Biochemist: Two sequences to start. The target is a DUF1818 family protein from Synechococcus sp. RSCCF101, possibly just one domain of it: MTSRSGRVIVEEGPGWRFSLDRTRETHALLLAGEDWAAEFTLQEGHDLARAAADLEREWSRCSANLMPEEELCLELERGELWVQLEGCRQQRTLRFVLTPAQPGRRGVEGAWHGAATRALMASLRLLRQGALTDAGGVDASPV
The starting binder, a 77-residue minibinder and our first incumbent, is this: GITLSFRFIRFSDDDGDGKPIIPSFRFPSDDPEILERFLASFLAFIEELEEEGLEEQYERALAQYEEAAAEVEARKQ

Backbone model:
Amino acid sequence: MTSRSGRVIVEEGPGWRFSLDRTRETHALLLAGEDWAAEFTLQEGHDLARAAADLEREWSRCSANLMPEEELCLELERGELWVQLEGCRQQRTLRFVLTPAQPGRRGVEGAWHGAATRALMASLRLLRQGALTDAGGVDASPV
Amino acid sequence: GITLSFRFIRFSDDDGDGKPIIPSFRFPSDDPEILERFLASFLAFIEELEEEGLEEQYERALAQYEEAAAEVEARKQ
């Protein structure tokens, strides 16, 4: 059995799945949580990844003096996307609502919790950095 | 518990358009002694906002702090 050269990149664990197939023309990204899954365009995936990065950065700043029992909730809107990162220092939930402007497109919402949030955000970071390519990011290495 | 919430605008290297991030700090307790510790932690955070020159955000956060501190003091009666 020989593997195919064009491939889908899949990362998954309890409560999350991230699937990327850049050969698809429109919806290259599949994201899943515990009881939901939805397809995203690559642009929507990048928008989510940028929003998550902004929230992570502000989380680091806002949580520097956070007590263990204290809860923090950060939310932002960016275009058609609303994203929220909330929880305590060690357990966070990432939520989103995507409301496409195109007529007939249904909105999508979802969430990841705890360790799934951490893992999912790591995959989004790799997507934003261009590290999820067939060539392993050889063409675009921003480091 | 007490919730402190305010609009927050911060420009970063990558933000570009200055869209607001809205933080909410939640203190899940009704015990005044525990709430005082949460408020002290929050005060340290808002002092950092002033040091960063984020004066509008600092004023909004300080108003929230003062309101919460008064409520905690009333609960001690």
What does the site look like?

Structural biologist: On the target, a helix carrying Arg50, Asp54, Leu55, Glu58, Arg61 and Cys62 leads into a loop, Asn65 to Met67. Beside it runs a strand, Glu71 to Arg78, with Glu69 and Glu70 just ahead. So there is a greasy patch around Cys62, Leu66, Leu72 and Leu74, a long acidic stretch, and a few arginines. The binder lays its second strand along the target's strand, with its first strand, an acidic loop and its first helix around it. Bear in mind that the structures, and every shift in binding we discuss, are computed, not measured.

Biochemist: Take the loop first. The binder's Asp15 sits near the target's Asp54, like charge against like. Would the D15R variant be predicted to hurt the binder's grip on the target?

Structural biologist: Yes, it is predicted to weaken binding, so the starting design stays the incumbent. Arg15 finds no steady partner, and neighbouring Asp14 loses its salt bridge to the target's Arg57. Perhaps a positive charge simply suits a loop near that arginine less well.

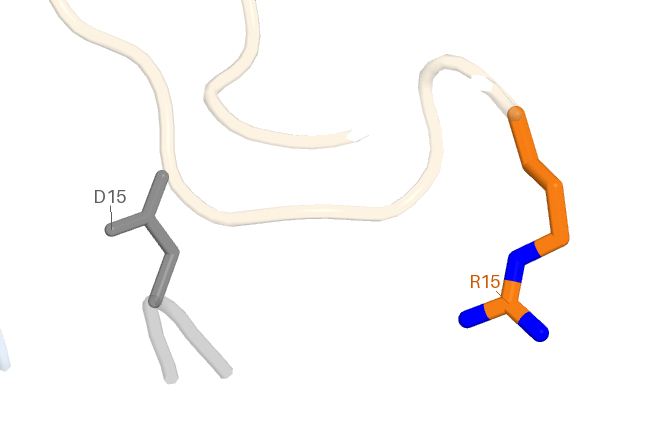
Close-up of D15R, the old binder laid onto the new pose, with the old side chain gray and the new one orange; no target residue, which would be blue, is close enough to be drawn. Here and below, any dashes link polar atoms that lie close in one sampled model; the text follows the consensus of the predictions, so the two can differ.

Biochemist: Next, I22D + S24R + F45T. Ile22 and Ser24, on the binder's second strand, make backbone hydrogen bonds to the target's Glu75 and Cys73, and helix residue Phe45 rests against Cys62. What happens to predicted affinity for the target?

Structural biologist: Predicted affinity falls, and by a lot. The candidate is dropped. The model gives no reliable placement, so new contacts can't be read. One likely problem is Asp22 facing Glu75, acid against acid, but the three mutations can't be separated.

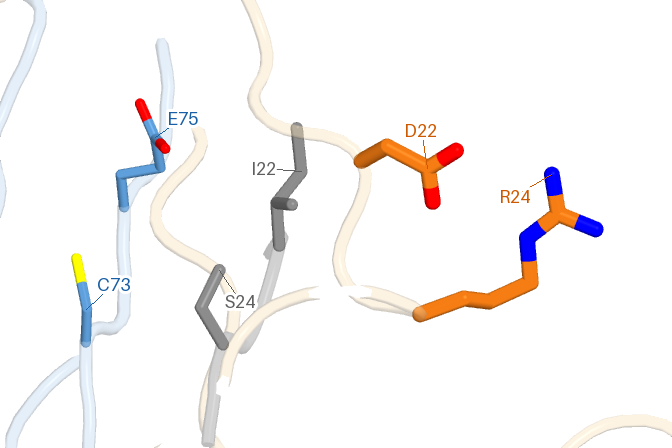
Close-up of I22D and S24R, the variant laid onto the earlier design's pose, with the target's Cys73 and Glu75.

Biochemist: Quick q: is the binder predicted to bind better with I22P + S24R? Those are the same two strand positions, with their backbone bonds to the target's Glu75 and Cys73.

Structural biologist: No, it is predicted to bind far worse, and the incumbent stands. Again the placement is too uncertain to read. Proline has no backbone N–H, so it may pair poorly with a neighbouring strand, though S24R could be as much to blame.

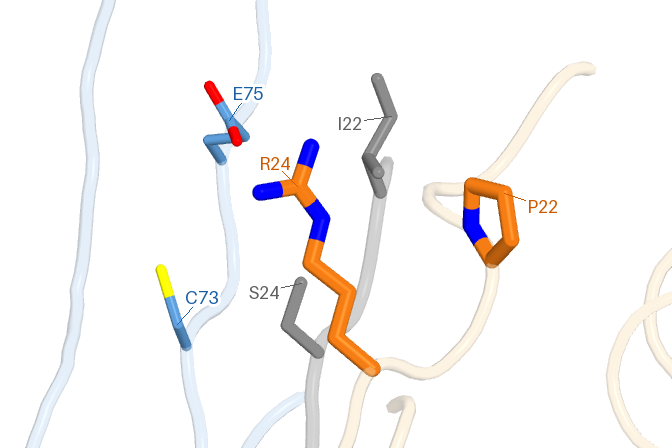
Close-up of I22P and S24R, the variant laid onto the earlier design's pose, with the target's Cys73 and Glu75.

Biochemist: Now a single mutation, F45Y, on the helix residue that covers the target's Cys62. Would it strengthen the predicted grip?

Structural biologist: No, the modelled grip weakens, and Phe45 stays. Tyr45 still covers Cys62 and even adds a hydrogen bond to the target's Glu58, so the contacts don't explain the loss. A hydroxyl in a greasy spot may cost more than that bond returns.

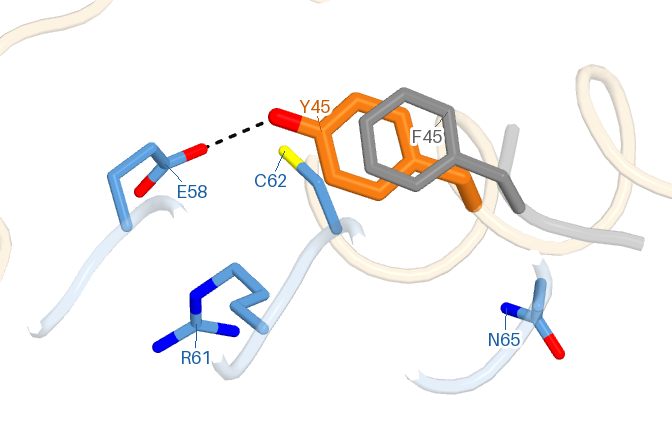
Close-up of F45Y with the target's Glu58, Arg61, Cys62 and Asn65.

Biochemist: Then R26K + A44M. Arg26, on the second strand, has a backbone hydrogen bond, side-chain packing and a salt bridge, all with the target's Glu71. Ala44, on the helix, only grazes Asn65. Would this pair be expected to hurt binding?

Structural biologist: Yes, binding is expected to weaken, and the pair is not kept. The new contacts aren't clear enough to describe. Lysine keeps the positive charge but is less broad than arginine, which may matter against Glu71; equally, the larger Met44 may be the trouble.

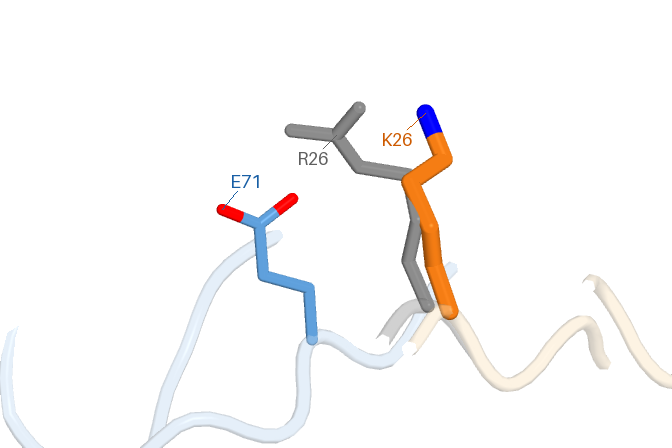
Close-up of R26K with the target's Glu71.

Biochemist: What happens to predicted affinity with R10F + F27M + F38L? Arg10, on the first strand, packs against the target's Glu58 and Arg61 and forms a salt bridge with Glu58. Phe27 and Phe38 both lie against Glu70.

Structural biologist: Predicted affinity drops sharply, so all three are rejected. No dependable placement emerges. Phe10 can't carry the charge that pairs with Glu58, a plausible part of the loss, but two aromatic rings disappear at the same time.

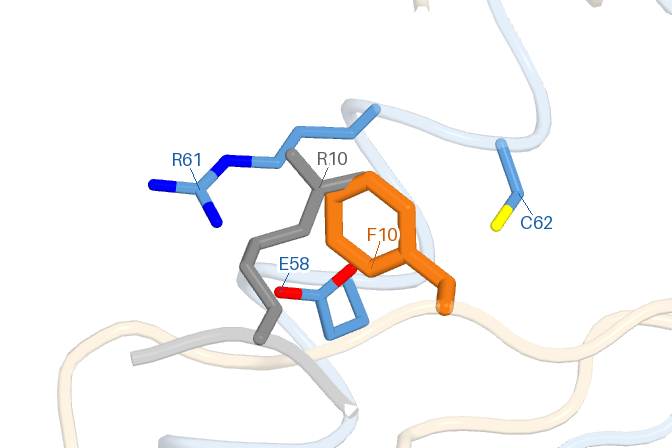
Close-up of R10F, the variant laid onto the earlier design's pose, with the target's Glu58, Arg61 and Cys62.

Biochemist: Quick q: does I34K lead to better predicted binding? Ile34 is near the start of the first helix and has no steady contact with the target.

Structural biologist: Yes, predicted binding goes up, and I34K becomes the new incumbent. Lys34 forms a salt bridge with the target's Glu69, a sensible use of positive charge beside an acidic stretch. Asp14 loses its bridge to Arg57 here too, so that link doesn't seem essential.

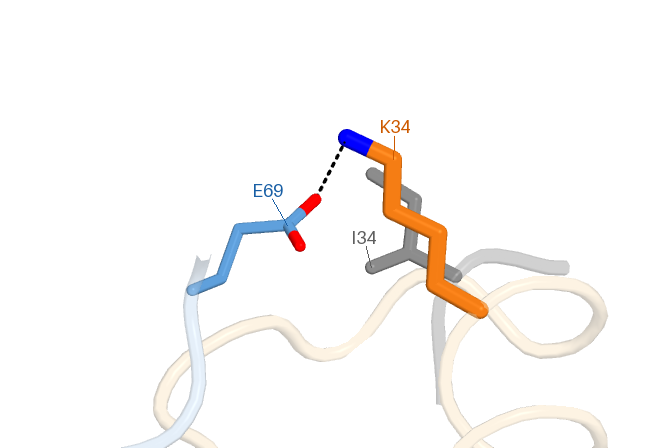
Close-up of I34K with the target's Glu69.

Biochemist: With Lys34 in place, would I22R alone strengthen the predicted grip? Ile22 still has its backbone bond to the target's Glu75.

Structural biologist: No, the grip is predicted to weaken, so Ile22 remains. Arg22 keeps the backbone bond and its side chain now lies against Glu75. Opposite charges should get along there, so the contacts don't account for the drop.

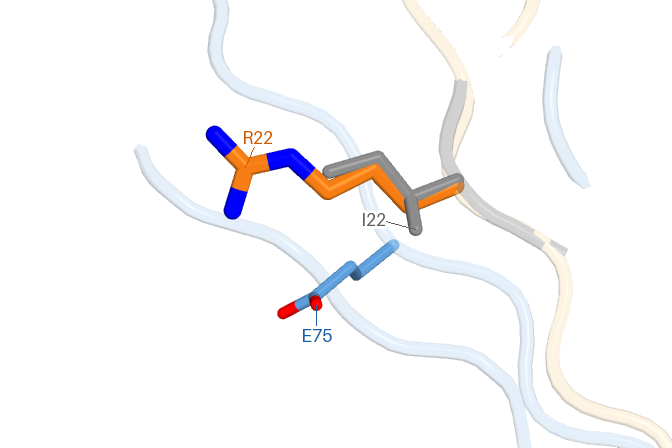
Close-up of I22R with the target's Glu75.

Biochemist: Next is S12T + I22V + R26E. Ser12, in the loop, skims the target's Asp54; Ile22 and Arg26 have backbone bonds to Glu75 and Glu71, and Arg26 adds its salt bridge. Would this be predicted to hurt the binder's grip?

Structural biologist: Yes, the model has binding falling a long way, and the incumbent is unchanged. Both backbone bonds survive and Thr12 makes only glancing contacts. Glu26, however, now faces Glu71, and that like-charge clash is the likeliest culprit, though it isn't isolated.

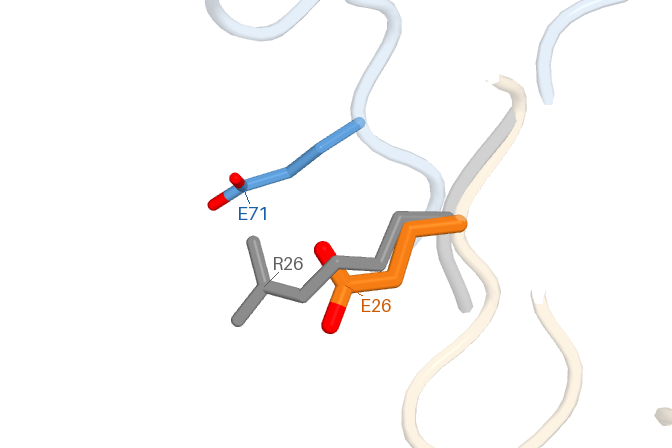
Close-up of R26E with the target's Glu71.

Biochemist: What happens to predicted affinity with S41K? On the first helix, Ser41's side chain hydrogen-bonds to the backbone of the target's Asn65.

Structural biologist: Predicted affinity holds steady. With no gain, the mutation isn't carried forward. Lys41 gives up that bond, packs against Asn65 and forms a salt bridge with the target's Glu70. The trade may simply come out even.

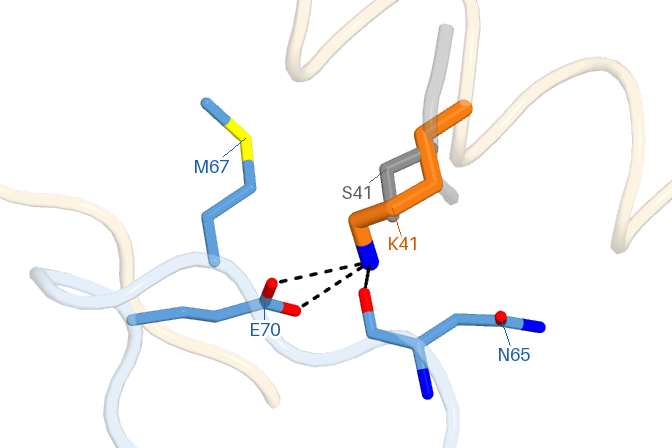
Close-up of S41K with the target's Asn65, Met67 and Glu70.

Biochemist: Quick q: does F25M + F27K + F45I raise predicted binding? Phe25 fills the greasy patch at the target's Cys62 and Leu72, Phe27 lies over Met67, Glu69 and Glu70, and Phe45 covers Cys62.

Structural biologist: No, it is predicted to bind far worse, and all three phenylalanines stay. The new side chains can't be placed with confidence. Losing three aromatic rings at once probably strips away much of the greasy contact, but no single position can be blamed.

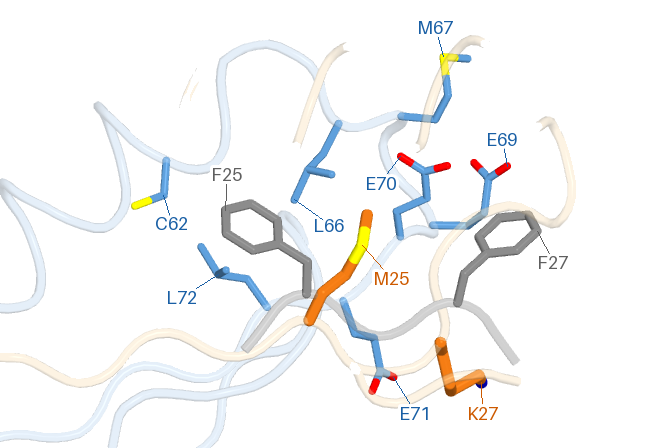
Close-up of F25M and F27K with the target's Cys62, Leu66, Met67, Glu69, Glu70, Glu71 and Leu72.

Biochemist: Back to the loop with D13R. Asp13 has no steady contact with the target. Would replacing it strengthen the predicted grip?

Structural biologist: No, the computed grip weakens badly, and Asp13 stays. Arg13 ends up near the target's Arg61, and that repulsion is a reasonable explanation. The binder's Glu48 does gain a salt bridge with Arg61, but Arg10 no longer packs there and Ile21 loses Leu55 and Leu74.

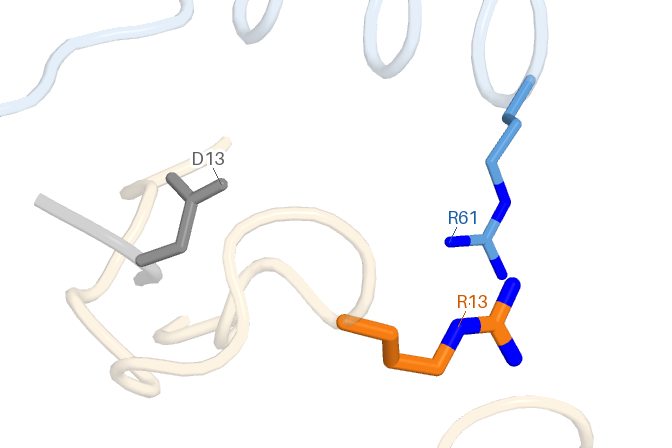
Close-up of D13R, the old binder laid onto the new pose, with the target's Arg61.

Biochemist: Then P23G + S24T, on the second strand. Pro23 only brushes the target's Cys73 and Leu74, and Ser24 has its backbone bond to Cys73. Would this pair be expected to hurt binding?

Structural biologist: No, it is predicted to improve it, and the pair joins I34K in a new incumbent. Gly23 still only brushes the same residues and Thr24 keeps the backbone bond. Elsewhere, Phe8 reaches Cys62 and Lys19 bridges to Glu77, while Arg10 loses Arg61 and Phe45 loses Cys62. Both new side chains are small enough to leave the strand pairing alone, but the contacts don't show which one helps.

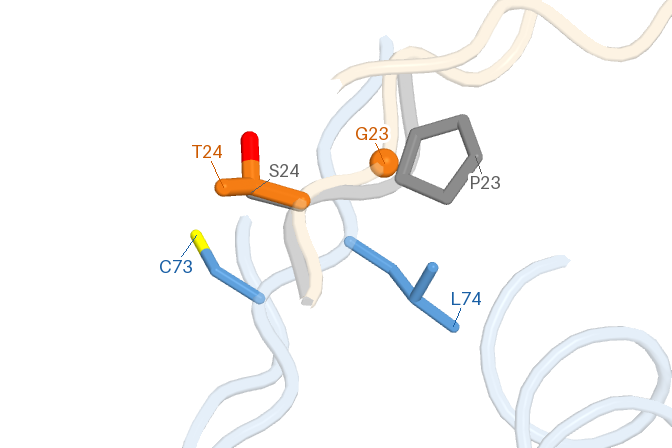
Close-up of P23G and S24T with the target's Cys73 and Leu74.

Biochemist: What happens to predicted affinity with F25Y + K34E? Phe25 packs against the target's Cys62, Leu66 and Leu72, and Lys34 holds its salt bridge with Glu69.

Structural biologist: Predicted affinity falls steeply, so neither is kept. Tyr25 hydrogen-bonds to the backbone of Cys62 and still packs on both leucines. Glu34 has no steady contact, and swapping a base for an acid beside Glu69 is a likely cost. Phe27 and Arg37 also let go of Met67.

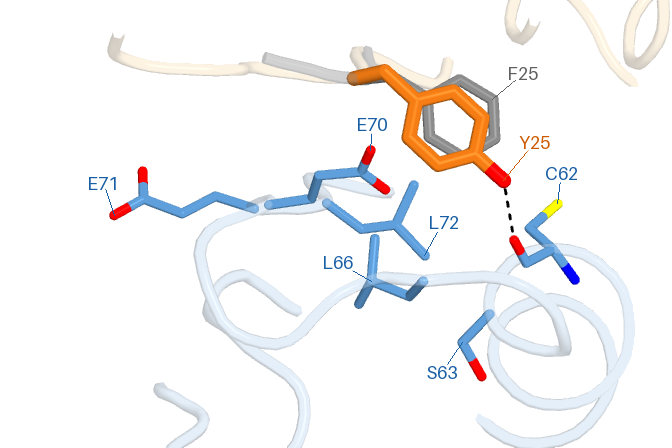
Close-up of F25Y with the target's Cys62, Ser63, Leu66, Glu70, Glu71 and Leu72.

Biochemist: Quick q: does predicted binding improve with I22R + F27I + K76L? Ile22 has the backbone bond to the target's Glu75, Phe27 lies over Met67, Glu69 and Glu70, and Lys76, far along the second helix, touches nothing steadily.

Structural biologist: Yes, binding is predicted to go up, and all three enter the incumbent. Arg22 keeps its backbone bond, Ile27 just grazes Met67 and Glu69, and Leu76 stays free of the target. Arg10 regains Arg61, while Arg26 and Pro28 pack on Glu71; the bridges from Asp15 to Arg78 and Lys19 to Glu77 are lost. I22R looked harmful alone, so its benefit, if any, depends on its surroundings. The contacts don't settle which mutation matters.

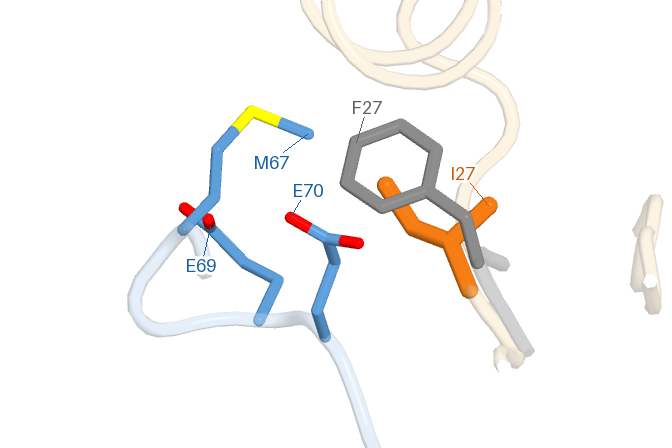
Close-up of F27I with the target's Met67, Glu69 and Glu70.

Biochemist: Would R26S + E48R + E50R strengthen the predicted grip? Arg26 has its backbone bond, packing and salt bridge with the target's Glu71; Glu48 and Glu50, on the first helix, have no steady contact.

Structural biologist: No, the grip is predicted to weaken, and the incumbent holds. Ser26 keeps only the backbone bond. Arg48 grazes the target's Arg61, Arg50 touches nothing, and the binder's Glu52 loses its bridge to Arg61. Losing the charge opposite Glu71 probably hurts, though the added arginines may too.

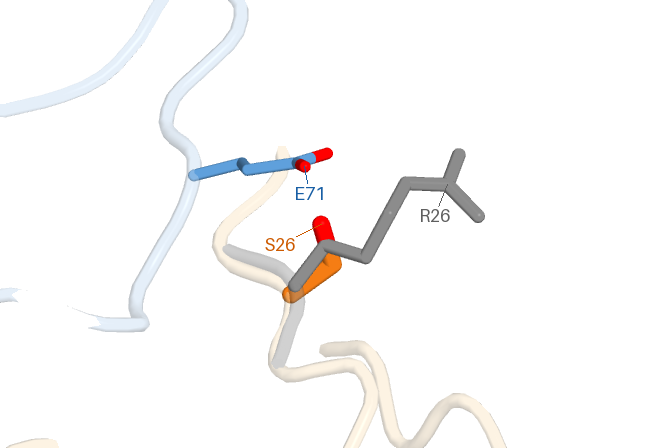
Close-up of R26S with the target's Glu71.

Biochemist: And R10Y + F25R + E52Q? Arg10 packs on the target's Glu58 and Arg61 and bridges to Glu58, Phe25 fills the patch at Cys62, Leu66 and Leu72, and Glu52 bridges to Arg61. Would these be predicted to hurt binding?

Structural biologist: Yes, the predicted loss is large, and none is adopted. Tyr10 still packs on both residues and hydrogen-bonds to Arg61, but the bridge to Glu58 is gone. Arg25 keeps Leu66 and bridges to Glu70, yet leaves Cys62 and Leu72. Gln52 has no steady contact. Putting charge into a greasy patch is a likely cost, shared with two lost salt bridges.

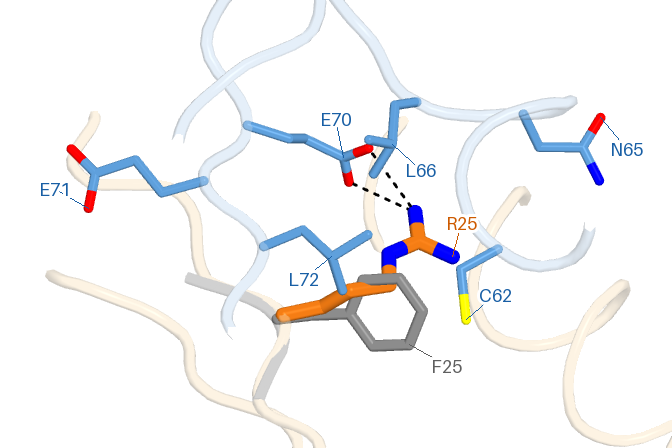
Close-up of F25R with the target's Cys62, Asn65, Leu66, Glu70, Glu71 and Leu72.

Biochemist: So which design ends up best overall in the predictions?

Structural biologist: The one carrying I34K, P23G, S24T, I22R, F27I and K76L, predicted to bind far better than the start: GITLSFRFIRFSDDDGDGKPIRGTFRIPSDDPEKLERFLASFLAFIEELEEEGLEEQYERALAQYEEAAAEVEARLQ

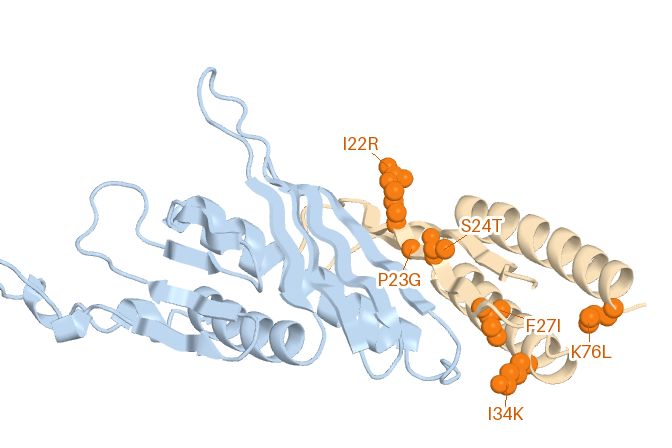
The whole final complex, target in pale blue and binder in pale orange, with the side chains that differ from the start shown as orange spheres.

Biochemist: What does this target want from a binder, then?

Structural biologist: The predictions favor positive charge along its acidic stretch. Position 34 is the clearest case: lysine is predicted to help on its own, facing Glu69. Position 26 favors arginine against Glu71, since lysine, glutamate and serine all sit in weaker candidates, and position 10 favors arginine against Glu58, though those mutations always came in company.

For the greasy patch, they favor phenylalanine at 25, over Cys62, Leu66 and Leu72; methionine, tyrosine and arginine all appear in much weaker groups. Phenylalanine also looks best at 45, where tyrosine alone is predicted to cost binding. Position 27 is less strict, as isoleucine sits in a successful group.

Along the paired strand, keep the backbone bonds to Cys73 and Glu75. Position 24 seems to want something small, serine or threonine, while arginine appears only in failures. At 22, arginine depends on context. Position 41 tolerates serine or lysine.

What to avoid: arginine at 13 or 15 in the acidic loop, each predicted to be worse when tested alone, and acids facing the target's glutamates. And a new contact is no guarantee: Tyr45 gains a hydrogen bond and is still predicted to bind worse.